User: The target is thioredoxin domain-containing protein 17: MVIEHNVKGYDEFKTLVGELEQSEKPIFVLFSGGKDENGESWCPYCVTAEPVVHDALSKAPENAHFIHVDVGERSYWKDVNNPFRKDPKTHLVWVPTLLRWNTQKRVDSDRCSKKDLVEMVFEDDE
The starting minibinder is: NLNLEPIFVYYDEDGDIAYVVFRNKDNPDEVYLAILDLIDGEWKLSVFQLVFEEELEDVPGYSDQ
Where do they meet?

Reply: The binder's strands cover target K86, P88 and H91, while its helix lies by target W94 and the D108 to R111 stretch. All structures and binding effects here are predictions, not measurements.

User: The first trial makes binder replacements S46Q, V47Q and E55Q. S46 grazes target P88 and H91, and V47 rests on H91. E55 touches W94, hydrogen-bonds to S109 and pairs with R111, close to acidic D108 and D110. Is predicted binding better?

Reply: No, worse. No reliable pose emerges, and the replacements can't be judged separately.

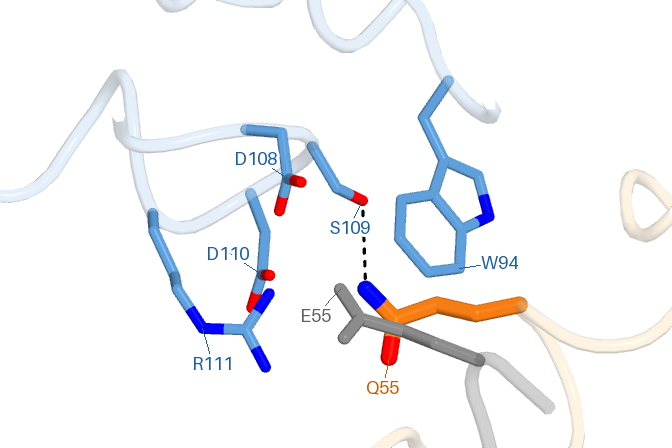
E55Q beside target W94 and D108 to R111, with the old side chain gray, the new one orange and target residues blue. Throughout, dashed lines are the polar contacts of just the one model drawn; only those that persist from model to model count as bonds in the text.

User: Describe how V47L, F52Q and E55W together compare with the parent sequence. Binder F52 only brushes target D110 and R111.

Reply: Predicted binding is about the same. L47 meets target R106, Q52 has no lasting contact, and W55 lies against W94, D108, S109 and R111, with a backbone bond to W94. This may offset losing the salt bridge and binder D58's hydrogen bond to W94.

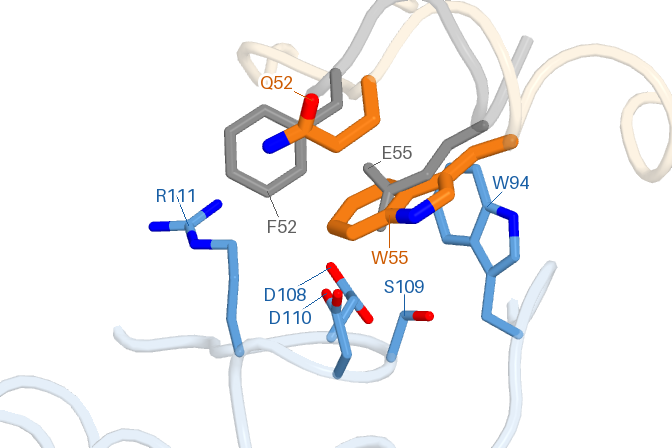
E55W and F52Q with target W94 and D108 to R111.

User: Binder L33 leans on target W94, F48 has no steady partner, and Q49 hydrogen-bonds to D108. Does predicted binding survive L33T, F48Y and Q49K intact?

Reply: No, it weakens, with no dependable pose. Threonine may cover W94 poorly, or lysine may clash electrostatically with target R106.

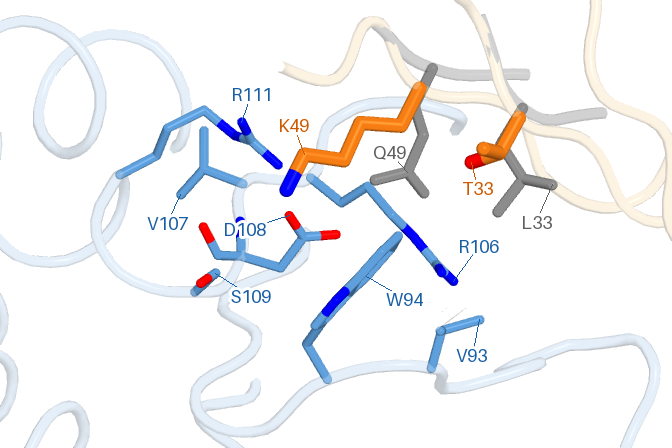
Q49K and L33T, laid onto the earlier pose, near target W94, R106 and D108.

User: Binder I35 sits against target H91. Does I35Y improve predicted binding?

Reply: No, it worsens it, and the placement becomes uncertain. The spot may not accommodate a large aromatic ring.

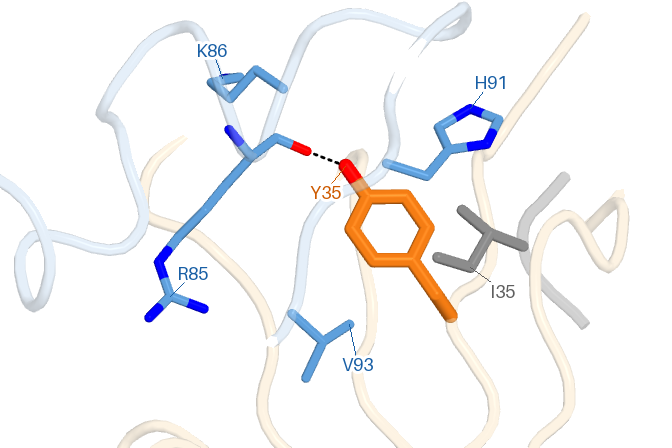
I35Y with target R85, K86, H91 and V93.

User: How does V47D compare, changing another binder residue on H91?

Reply: It is predicted to bind more weakly, without a convincing pose. Aspartate probably sacrifices nonpolar contact and is costly to strip of water.

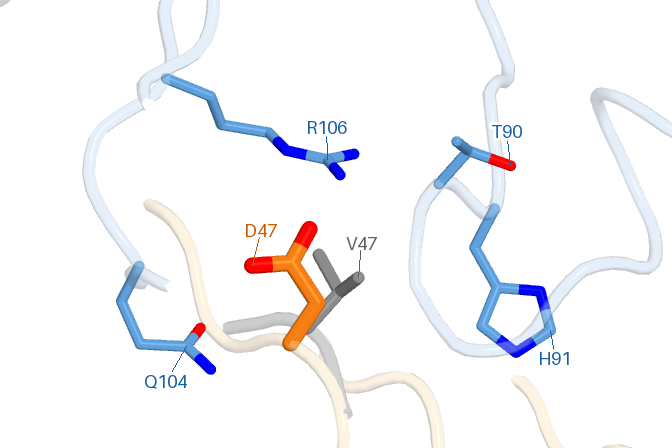
V47D, laid onto the earlier pose, near target T90, H91, Q104 and R106.

User: Does predicted binding survive E55Q alone, without glutamate's salt bridge to target R111?

Reply: Yes, and it improves greatly, making this the parent sequence. Q55 stays on W94 and hydrogen-bonds to D108, S109 and R111, while binder L50 gains a backbone bond to R111. The neutral amide probably relieves repulsion from D108 and D110. That points to S46Q, V47Q or both as the first trial's problem.

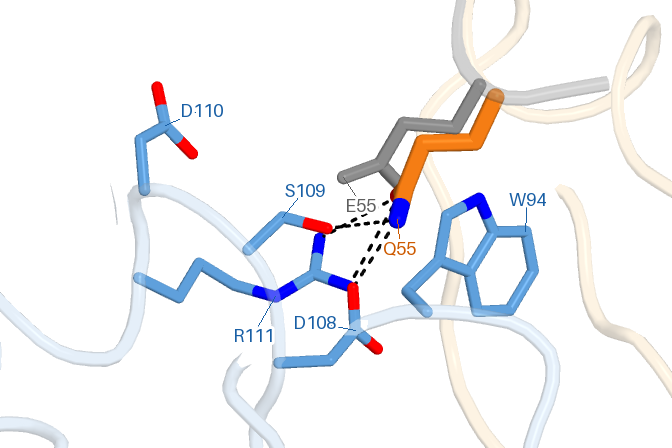
E55Q with target W94 and D108 to R111.

User: Binder D29, E42 and E54 have no steady target contacts. Do D29K, E42R and E54D improve predicted binding?

Reply: No, it is about the same, so they are not kept. The new side chains don't engage the target either.

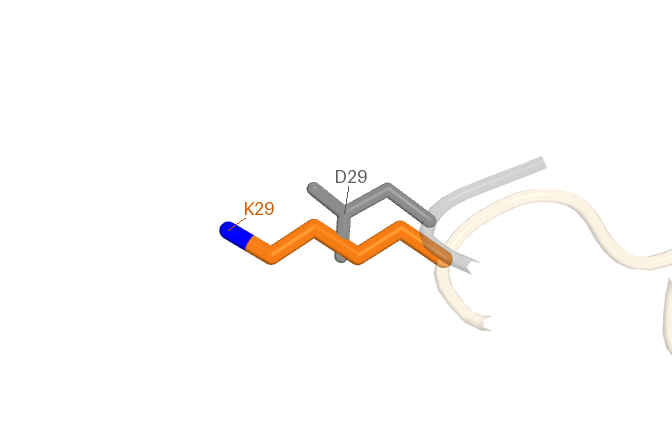
D29K, with no target residue close enough to draw.

User: Describe I35L, D37Y and L50I. Binder I35 touches target H91, D37 touches P88 and hydrogen-bonds to H91, and L50's backbone binds R111.

Reply: Predicted binding is far weaker, with no trustworthy pose. Altering both I35 and D37 may spoil the fit around H91.

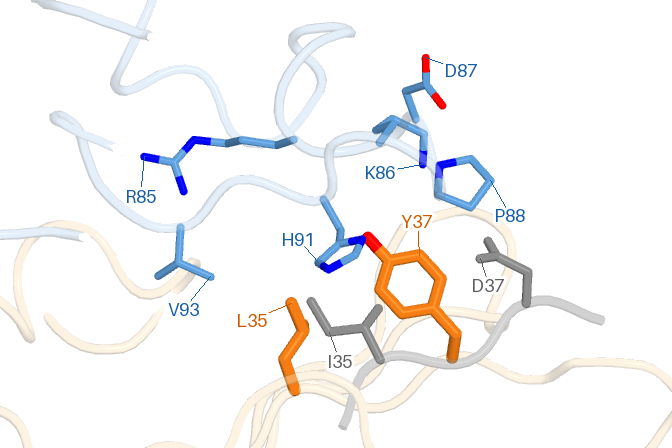
D37Y and I35L near target K86, P88, H91 and V93.

User: Does predicted binding survive I35T, S46H and Q55D? I35 rests on H91, S46 has a backbone bond to target Q104, and Q55 bonds to D108, S109 and R111.

Reply: No, it weakens sharply, and no clear pose remains. Aspartate would return negative charge near D108 and D110, though the other replacements may contribute.

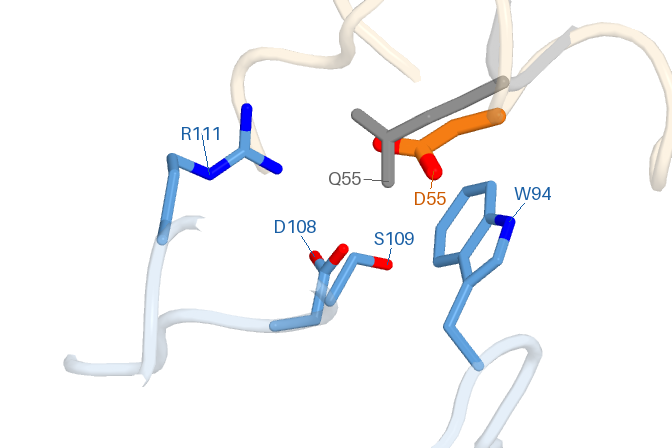
Q55D, laid onto the earlier pose, with target W94, D108, S109 and R111.

User: Binder V31 and Y32 have no lasting target contact, and F52 now lies on R111. Do V31L, Y32F and F52D improve predicted binding?

Reply: Yes, and all are carried forward. D52 forms a salt bridge with R111 despite nearby D110, while L31 and F32 stay off the target. Binder S46 gains contact with P88, and L50 loses its backbone bond. The salt bridge is a plausible cause, but it isn't isolated.

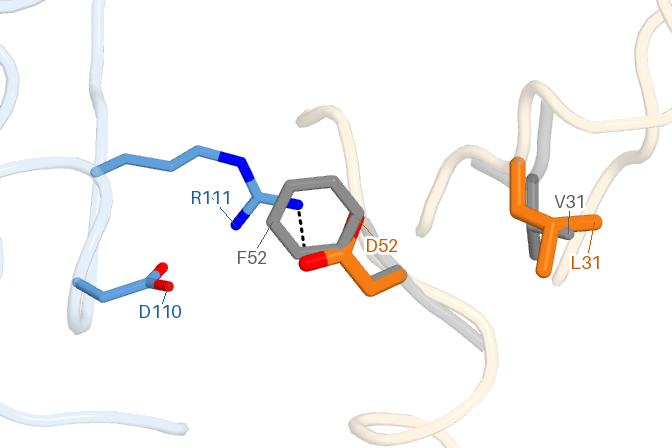
F52D and V31L, with target D110 and R111.

User: How does S46G compare? The serine touches target P88 and has that backbone bond to Q104.

Reply: It is predicted to bind far more weakly. G46 keeps the bond but loses P88. Binder F48's backbone bond to Q104 and Q49's contact with R106 also disappear, suggesting that flexible glycine loosens the strand.

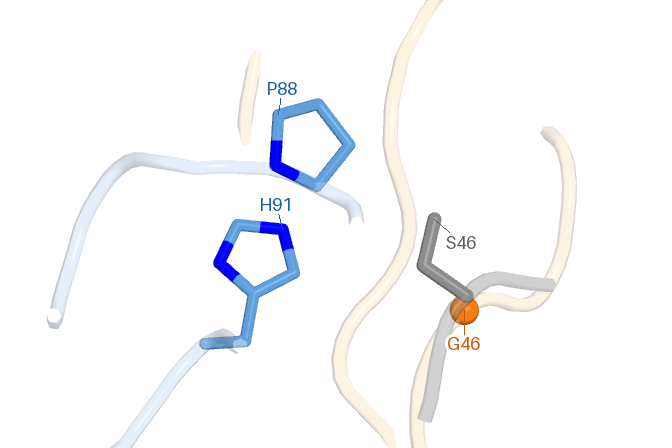
S46G with target P88 and H91.

User: Binder Y10, D16 and P28 make no steady target contact. Does predicted binding survive Y10H, D16K and P28K?

Reply: Yes, it improves, giving a new parent sequence. None of the new residues engages the target, and S46 loses its P88 contact, so the contacts don't explain the gain.

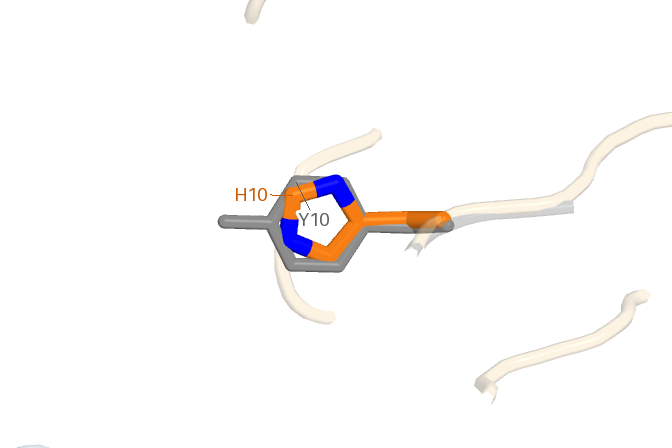
Y10H, with no target residue near enough to show.

User: Do I17M, D37E and L45A improve predicted binding? Binder I17 lies on target K86 and H91, D37 holds P88 and H91, and L45 skims Q104.

Reply: No, it is far worse, and the pose shifts. M17 keeps only K86, E37 only the H91 hydrogen bond, and A45 has no steady contact. Binder H10 and D12 reach target V80 and E13 bonds to N81, but I35 and V47 leave H91 and S46 leaves Q104. The longer side chains may dislodge H91 from its nonpolar surroundings.

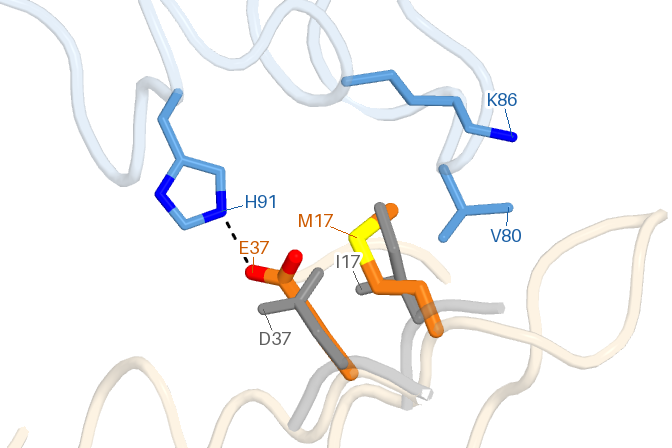
D37E and I17M, with the old binder laid onto the new pose, near target V80, K86 and H91.

User: Describe H10K, K16D and L31V, all at binder positions without steady target contacts.

Reply: Predicted binding is weaker, again in a shifted pose. K10 and binder D12 touch target V80, E13 bonds to N81 and D14 pairs with K86, while D16 and V31 stay clear. I17 and I35 lose H91, and D37 loses P88, which probably outweighs the gains.

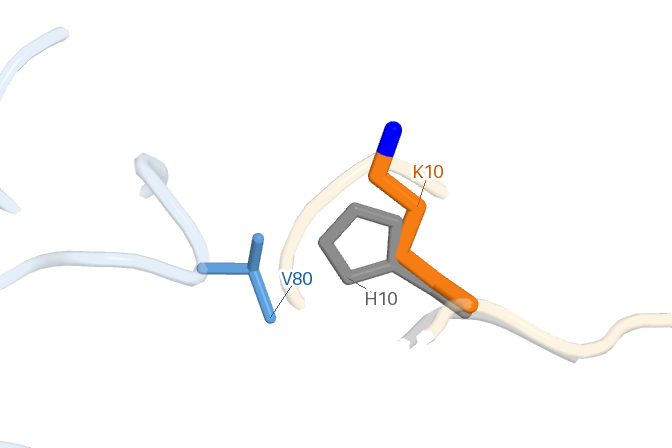
H10K by target V80, with the old binder laid onto the new pose.

User: Binder D52 pairs with target R111, close to D110. Does predicted binding survive D52P?

Reply: No, it weakens greatly. Proline only grazes R111, binder V47 and Q49 lose R106, and F48 loses its bond to Q104. Since uncharged residues have been tolerated here, proline's rigid backbone probably adds to the cost of the missing salt bridge.

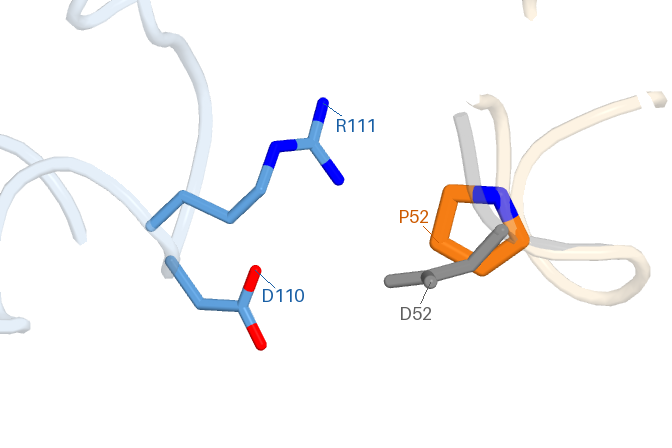
D52P with target D110 and R111.

User: Does I35L alone, at the contact with target H91, improve predicted binding?

Reply: No, it is far worse, with no reliable pose. Leucine matches isoleucine in size, so shape or isoleucine's preference for strands probably matters.

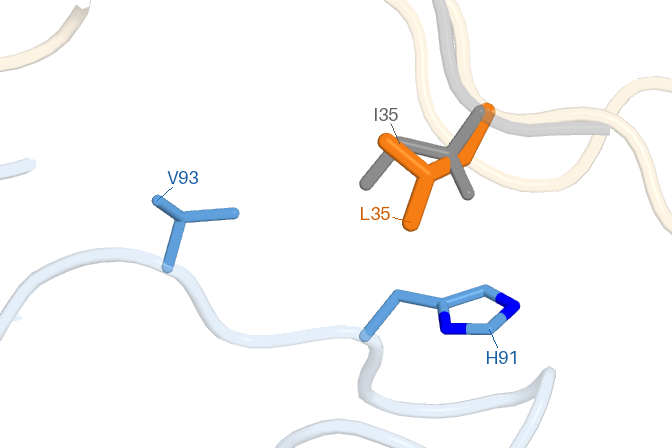
I35L, laid onto the earlier pose, with target H91 and V93.

User: Which design is best overall, and what does this target want?

Reply: The best carries Y10H, D16K, P28K, V31L, Y32F, F52D and E55Q, and is predicted to bind far better than the start, with a confident interface: NLNLEPIFVHYDEDGKIAYVVFRNKDNKDELFLAILDLIDGEWKLSVFQLVDEEQLEDVPGYSDQ

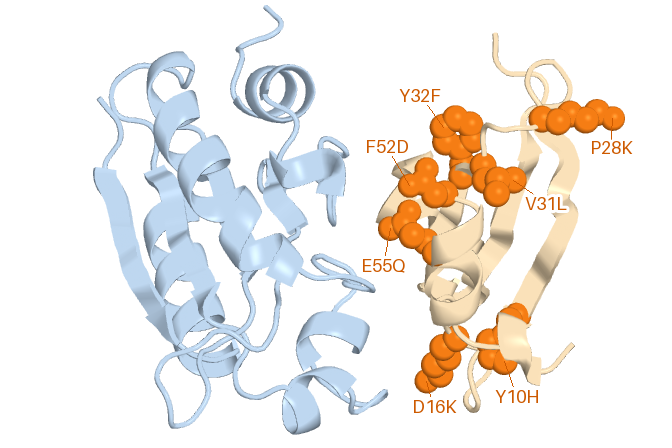
The final complex, with the target pale blue, the binder pale orange and changed side chains as orange spheres.

The predictions favor surrounding target H91 with nonpolar binder I17, I35 and V47, plus a hydrogen bond from D37. Position 35 is best left as isoleucine. Target W94 is covered by L33, Q49, V51, Q55, D58 and V59, and K86 pairs with D12.

The clearest gain is a neutral hydrogen-bonding amide at binder 55, facing target D108 to R111. Aspartate at 52 appears to suit R111, and the backbones of S46, F48 and L50 bond to target Q104 and R111. The predictions argue against glycine at 46, aspartate at 47, proline at 52, acids at 55, and trading the H91 contacts for ones near V80.